How does a small helical protein hold on to a surface crowded with charge? Our site, on the asymmetrical bis(5'-nucleosyl)-tetraphosphatase of Trichinella, mixed glutamates and arginines with exposed aromatic and aliphatic side chains. Any polar group buried there would give up water and need a partner in return.

The target sequence was: MCVPVSFAVMIDTAEIRAAGIIIFRVIDSIREYLLLQAAYEPHHWSPPKGRLEKDEKEFVAATREVFEETGLSENDYNIIAGFSHQLHYEANHRQKVVTYWLAKLANTTTEIRLSMEHDHYCWCSLEDAKSLIEHSNMLEMLLSADQFLSHHRITSS

We started from a 65-residue minibinder, two helices and a tail: SEEEYEEFWRQFDALYAEFKRLRRLLNSGAGLSPEERARIVARAYELRALMNELARKYGMNEPVH

Structure prediction before any mutation:
């Protein structure tokens, strides 16, 4: 008899909590955003992110996952004050909450070193990102970040 | 069905947990011979392939990580 399973917490599966950083650089006055292509099916593109570990704060997870996935340490970028964005969505019947910060790459020549969790990366203009990002909420977040940078006079140079 | 999604996530999370363990072992960098490192890398790629195979089996077409 599995009665407890039917109402244990009214949940199908515990939500995934993740964190990451939208990292941009400026090349010839064009903002380019770092997007990674997941090595897992269906190979979606997103800014660097990953699941929180037990008792881990979101910002700690964000910097850790950026380092693990791209090789960028905290000295390689500068957090943009005043911007953070939290995505709430369902994927494959599982709830996800992803918290993103925004950062400018300190040195545009810094090399990206992918882990085995990603097949490809792109320093993508906002226009190119529209063709790569399939999840509308993720694209809307990126547009919001780009608008924030423009309104707060964080120049493309 | 809901039962199919629950079984998928049960299996996926198990594979992903082992994959994360191996990734952290590789990232620690210490104490691994080249042969031990190669075996761990090969196993990590195998787990990635199994996770992808699982997603295809269940028709999962949204992000799984």
């Amino acid at each position: 008899m599995c009665v407890p399973v039917s109402f244990a917490v009214m949940i199908d599966t515990a939500e995934i909590r993740a964190a990451g950083i939208i990292i941009f650089r400026v090349i010839d006055s064009i903002r380019e955003y770092l997007l990674l292509q997941a090595a897992y099916e269906p190979h979606h593109w997103s800014p660097p992110k990953g699941r929180l570990e037990k008792d881990e704060k979101e910002f700690v997870a964000a910097t850790r996952e950026v380092f693990e996935e791209t090789g960028l340490s905290e000295n390689d970028y500068n957090i943009i004050a005043g911007f953070s964005h939290q995505l709430h969505y369902e994927a494959n019947h599982r709830q996800k909450v992803v918290t993103y910060w925004l950062a400018k790459l300190a040195n545009t020549t810094t090399e990206i070193r992918l882990s085995m969790e990603h097949d490809h990366y792109c320093w993508c203009s906002l226009e190119d990102a529209k063709s790569l990002i399939e999840h509308s909420n993720m694209l809307e977040m990126l547009l919001s970040a780009d608008q924030f940078l423009s309104h707060h006079r964080i120049t493309s140079s | 069905s809901e039962e199919e999604y629950e079984e998928f996530w049960r299996q996926f999370d198990a594979l992903y947990a082992e994959f994360k363990r191996l990734r952290r072992l590789l990232n620690s960098g210490a104490g691994l011979s080249p042969e031990e490192r190669a075996r761990i890398v090969a196993r990590a790629y195998e787990l990635r392939a199994l996770m992808n195979e699982l997603a295809r089996k269940y028709g999962m077409n949204e992000p799984v990580h």

All structures and outcomes here were computed, not measured. Each trial made replacements in the binder and was compared with the reference, the best design up to that point.

## Trial 1: Both helices and the tail

In the presence of Arg24→Glu + Asn52→Lys + Asn61→Gln, predicted binding fell sharply. No reliable bound arrangement emerged. On helix 1, Arg24 had paired with the target's Glu53, which a glutamate would likely repel. On helix 2, Asn52 had hydrogen-bonded to the target's backbone at Ala39 and Glu41, while Asn61 in the tail only grazed the surface. We could not apportion the blame.

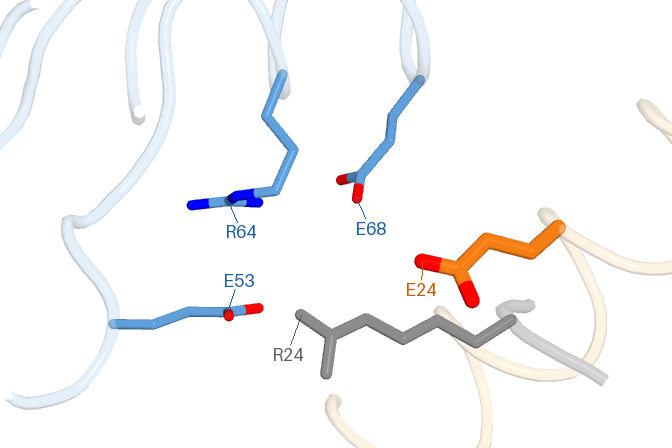
Arg24→Glu near the target's Glu53, Arg64 and Glu68, with the old side chain gray, the new one orange and target residues blue. Throughout, dashed lines are the polar contacts of just the one model drawn; some don't hold up in repeat predictions, and the text doesn't count them.

## Trial 2: Positions 2, 6 and 48

With Glu2→Asp + Glu6→Arg + Arg48→Glu, modelled binding weakened greatly. Arg48, on helix 2, had formed a salt bridge with the target's Asp119 and a hydrogen bond to its Met116 backbone. Glutamate lost both and set like charges together, a plausible cause. However, helix 1 changed too: Asp2 lost the hydrogen bond to the target's His93, and Arg6 met its Thr13.

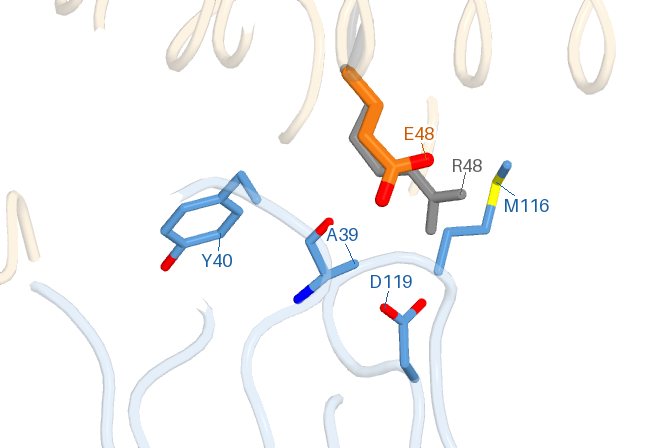
Arg48→Glu with the target's Ala39, Tyr40, Met116 and Asp119.

## Trial 3: Position 5

Taken on its own, Tyr5→Thr appeared to disfavor binding in the model. This helix 1 tyrosine had rested against the target's Asn92 and His93. Threonine reached only His93, and the binder's Glu2 lost its hydrogen bond there. The short side chain probably covered too little of that loop.

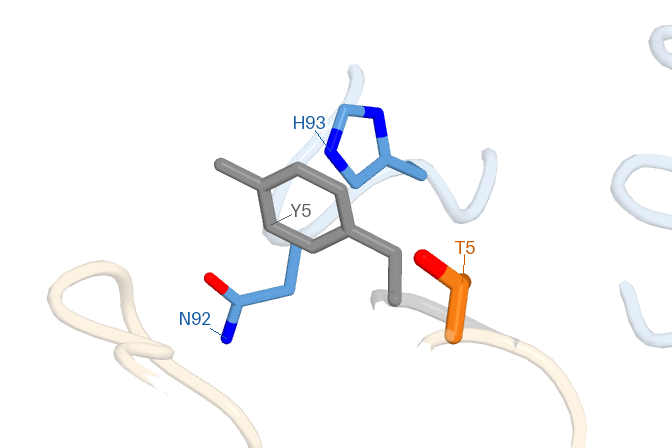
Tyr5→Thr beside the target's Asn92 and His93.

## Trial 4: Position 45

In the presence of Tyr45→Val, predicted binding was diminished. Both side chains touched the target's Met116, so the contacts did not explain the loss. Valine's smaller surface or poorer fit to helix 2 may have mattered.

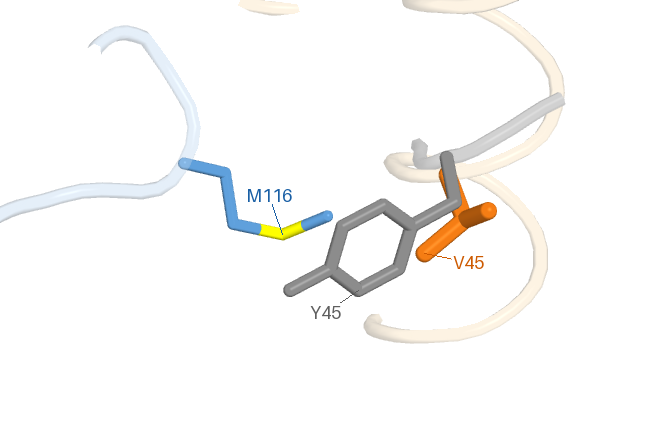
Tyr45→Val beside the target's Met116.

## Trial 5: Positions 51, 62 and 65

With Met51→Gly + Glu62→Gly + His65→Ser, computed binding improved, giving us a new reference. Met51 on helix 2 and His65 in the tail had both leaned on the target's Tyr40. As they shrank, the binder's Phe12 gained contact with that ring, perhaps through relief of crowding. Gly62 and Ser65 kept backbone hydrogen bonds to the target's Asn92 and Lys96, respectively. No single replacement could be credited.

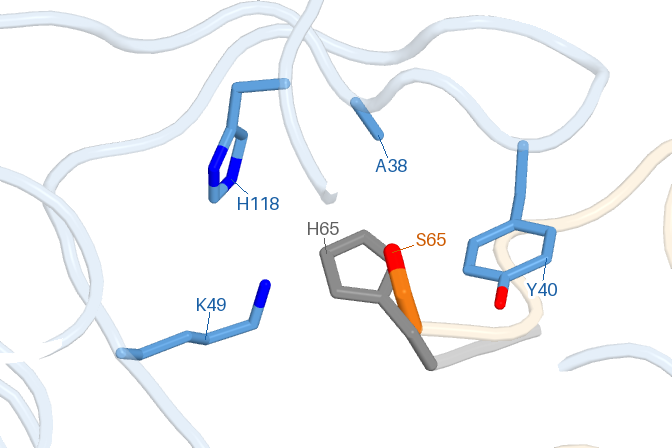
His65→Ser with the target's Ala38, Tyr40, Lys49 and His118.

## Trial 6: Position 51

By itself, Gly51→Lys was predicted to disfavor binding strongly. Glycine had scarcely brushed the target's Tyr40, and lysine yielded no dependable complex. Since methionine had fitted here earlier, burying a charge may have been more troublesome than length alone.

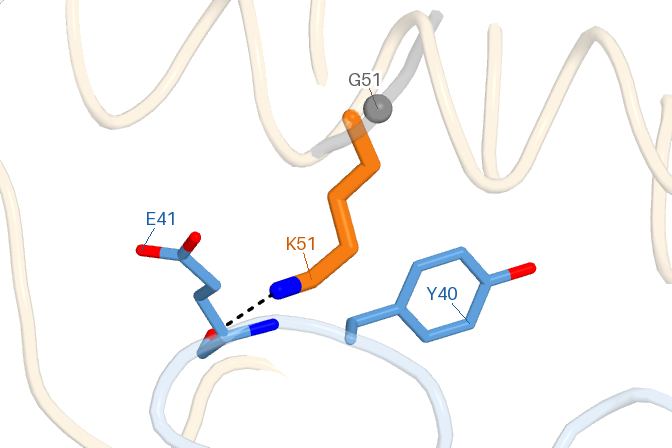
Gly51→Lys near the target's Tyr40 and Glu41.

## Trial 7: Positions 12, 19 and 52

In the presence of Phe12→Met + Phe19→Met + Asn52→Arg, modelled binding was greatly diminished. The binder found no convincing placement. Its two helix 1 rings had covered the target's Tyr40, Met116 and Glu117, and flexible methionines might have done so poorly. As in trial 1, a long cation also displaced the backbone-binding Asn52, though never in isolation.

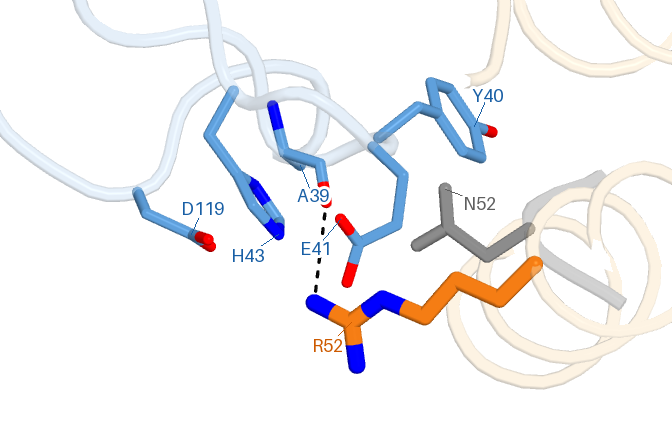
Asn52→Arg with the target's Ala39, Tyr40, Glu41, His43 and Asp119.

## Trial 8: Position 23

With Arg23→Gly, predicted binding improved, and the replacement was carried forward. This helix 1 arginine had formed salt bridges with the target's Glu65, Glu68 and Glu117, but lay close to its Arg64. Glycine made no lasting contact, and the binder's Lys20 now paired with those same glutamates. Perhaps one cation served the cluster adequately, with less repulsion.

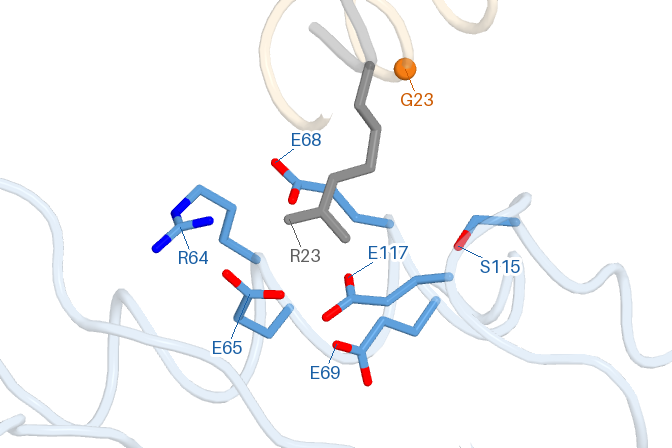
Arg23→Gly facing the target's Arg64, Glu65, Glu68, Glu69, Ser115 and Glu117.

## Trial 9: Positions 5, 20 and 23

Taken together, Tyr5→Thr + Lys20→Arg + Gly23→Arg appeared to disfavor binding heavily in the model. Both arginines found glutamates, but both sat near the target's Arg64. Thr5 lost a hydrogen bond to the target's His93, and the binder's Phe12 and Tyr16 left its partner's Tyr40. Two of these replacements had already looked unfavorable separately, so the role of Arg20 remained unclear.

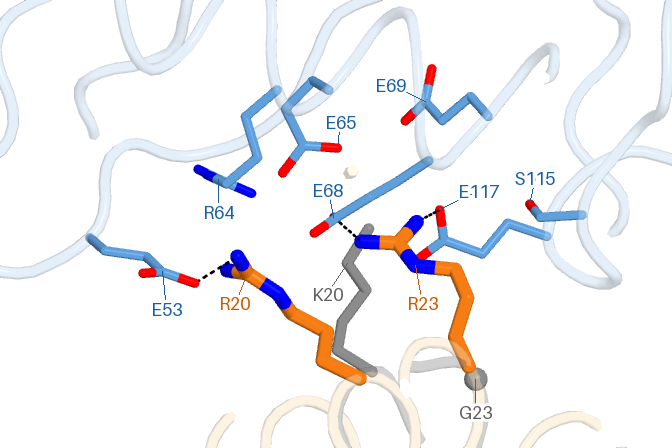
Lys20→Arg + Gly23→Arg facing the target's Glu53, Arg64, Glu65, Glu68, Glu69, Ser115 and Glu117.

## Trial 10: Position 26

In the presence of Leu26→Phe, computed binding dropped steeply. Leucine, late in helix 1, had only skimmed the target's Met116, and phenylalanine found no stable partner. Farther away, the binder's Tyr16 lost its hold on the target's Glu117. The ring may have disturbed how the helices sat, although local contacts explained little.

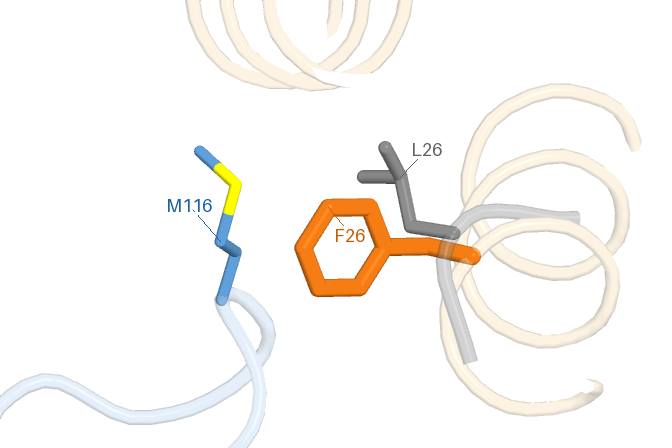
Leu26→Phe near the target's Met116.

## Trial 11: Position 56

With Arg56→Tyr, predicted binding held steady, and we kept the reference. The salt bridge from helix 2 to the target's Glu41 disappeared, with no contact from tyrosine in its place. That pair probably contributed little, as is common for charges exposed to water.

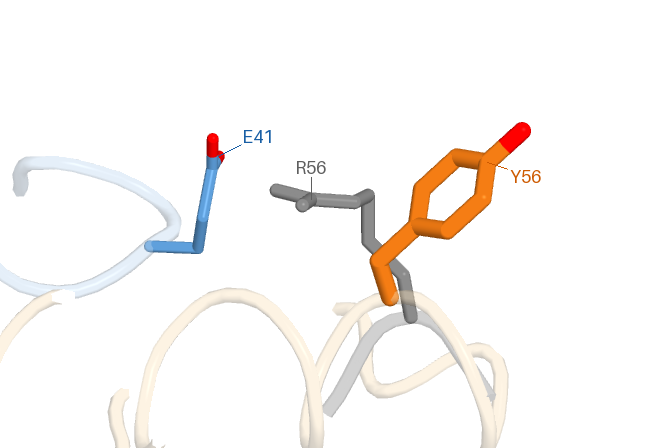
Arg56→Tyr near the target's Glu41.

## Trial 12: Position 2

Taken alone, Glu2→Lys was predicted to disfavor binding. Neither residue, at the start of helix 1, touched the target consistently, so direct contacts offered no explanation. The binder's Tyr5 did lose its hydrogen bond to the target's His93, and a positive charge generally suits a helix's amino end less well.

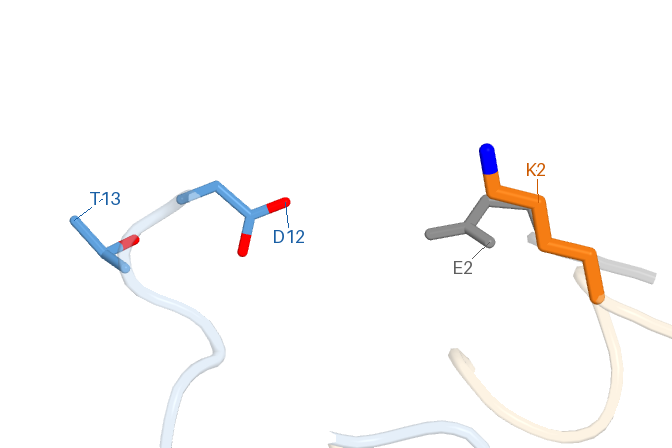
Glu2→Lys near the target's Asp12 and Thr13.

## Trial 13: Positions 16, 51 and 56

In the presence of Tyr16→His + Gly51→Phe + Arg56→Thr, modelled binding was much diminished. Tyr16, midway along helix 1, had spanned the target's Tyr40, Arg51 and Glu117, hydrogen-bonding to the last. Histidine hardly reached them. The binder's Phe51 met the target's Tyr40 while Phe12 lost it, suggesting competition for that ring. Thr56 gave up the apparently dispensable salt bridge, leaving the other two replacements as likelier causes.

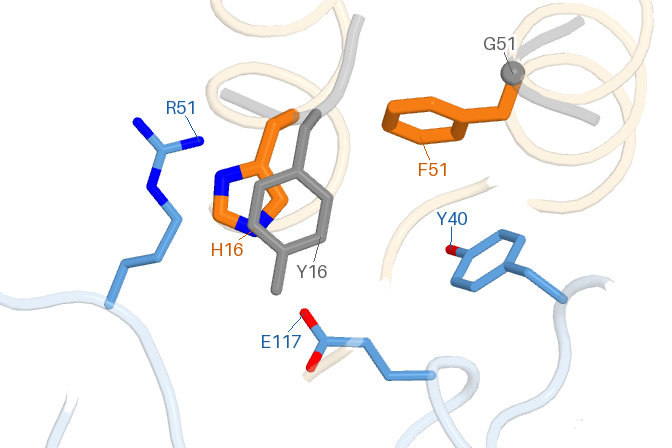
Tyr16→His + Gly51→Phe around the target's Tyr40, Arg51 and Glu117.

## Trial 14: Position 55

With Ala55→Ile, computed binding improved, and this became the reference. Alanine had made no persistent contact, whereas isoleucine reached from helix 2 to the target's Tyr40. The binder's Asn52 also regained its hydrogen bond to the target's Ala39 backbone. One turn beyond position 51, there seemed to be room for nonpolar bulk against the ring.

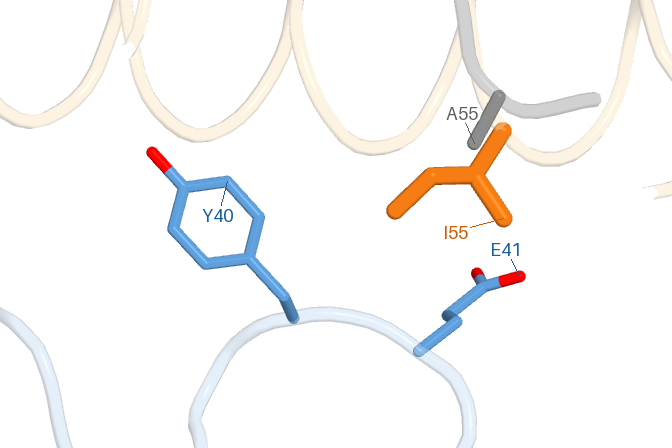
Ala55→Ile beside the target's Tyr40 and Glu41.

## Trial 15: Position 56

Taken on its own, Arg56→Gln appeared binding-neutral in the model and was not retained. Glutamine still lay against the target's Glu41, exchanging the salt bridge for a hydrogen bond. Again, the positive charge seemed optional.

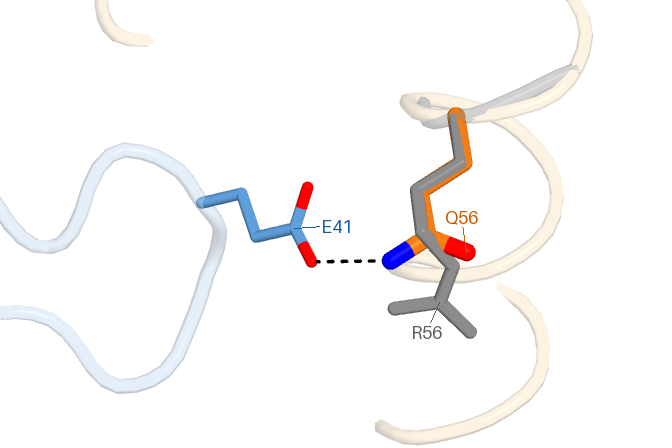
Arg56→Gln beside the target's Glu41.

## Trial 16: Positions 2, 5 and 20

In the presence of Glu2→Gln + Tyr5→Arg + Lys20→Arg, predicted binding was diminished. Gln2 lost the hydrogen bond to the target's His93, and Arg5 lost contact with its Asn92. Arg20 kept the target's Glu65 and Glu68, but dropped Glu117 and approached Arg64. Any of these could have contributed.

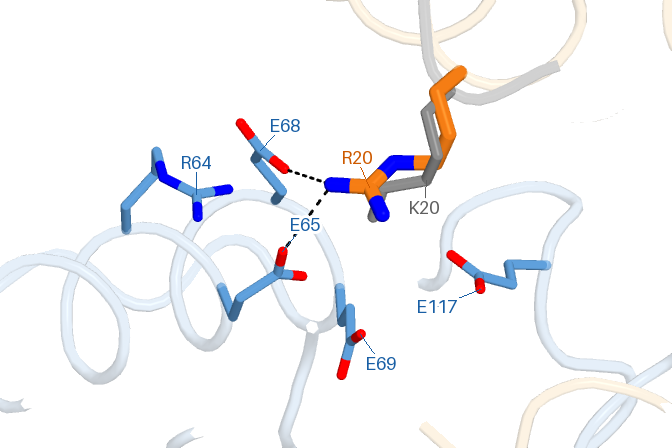
Lys20→Arg facing the target's Arg64, Glu65, Glu68, Glu69 and Glu117.

## Trial 17: Position 9

With Trp9→Lys, modelled binding weakened drastically. This helix 1 tryptophan had nestled among the target's Thr13, Ile16, Asn92 and Arg94, hydrogen-bonding to the Asn92 backbone. Lysine held none of these. The binder shifted, and its Asp13 lost salt bridges to the target's Arg51 and Arg94. The broad indole had apparently anchored the helix.

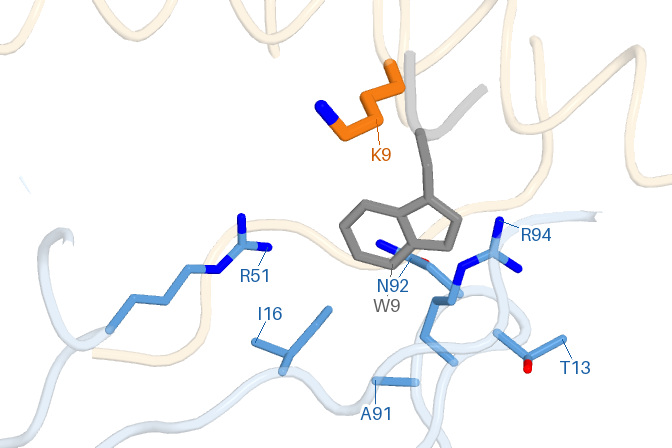
Trp9→Lys with the target's Thr13, Ile16, Arg51, Ala91, Asn92 and Arg94.

## What the target asked for

The best design came from trial 14 and carried Arg23→Gly + Met51→Gly + Ala55→Ile + Glu62→Gly + His65→Ser. Its interface was modelled with confidence, and its predicted binding far exceeded that of the starting design.

Its sequence was: SEEEYEEFWRQFDALYAEFKRLGRLLNSGAGLSPEERARIVARAYELRALGNELIRKYGMNGPVS

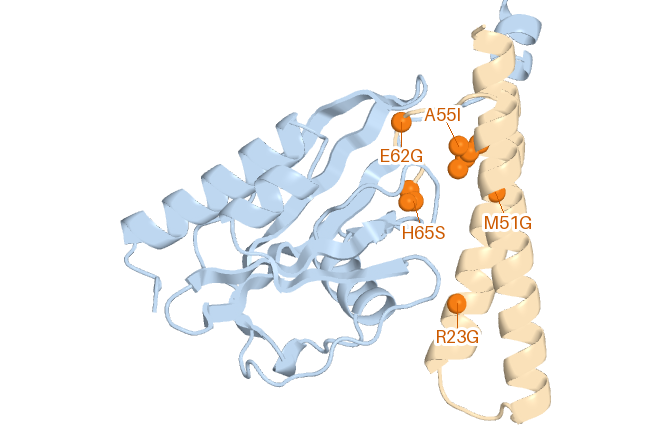
The final complex, with the target pale blue, the binder pale orange and side chains that differ from the start as orange spheres.

The predictions favored large aromatics on the binder: Trp9 and Tyr5 at the target's loop around Asn92, and Tyr45 at its Met116. Around the target's Tyr40, they favored the binder's Ile55, with Phe12 and Tyr16 alongside and position 51 kept small, though only Ile55 was isolated as a gain.

The preferred polar arrangement, inferred largely from combined replacements, set the binder's Asp13 against the target's Arg51 and Arg94, Lys20 against its glutamate cluster, Arg24 against its Glu53 and Arg48 against its Asp119. The binder's Asn52 and tail backbone supplied hydrogen bonds, while position 56 tolerated variety.

Finally, the predictions argued against shrinking the binder's aromatic anchors, against phenylalanine at 26, against lysine at 2, 9 or 51, and against arginine at 23, where even several salt bridges came with a like charge close by.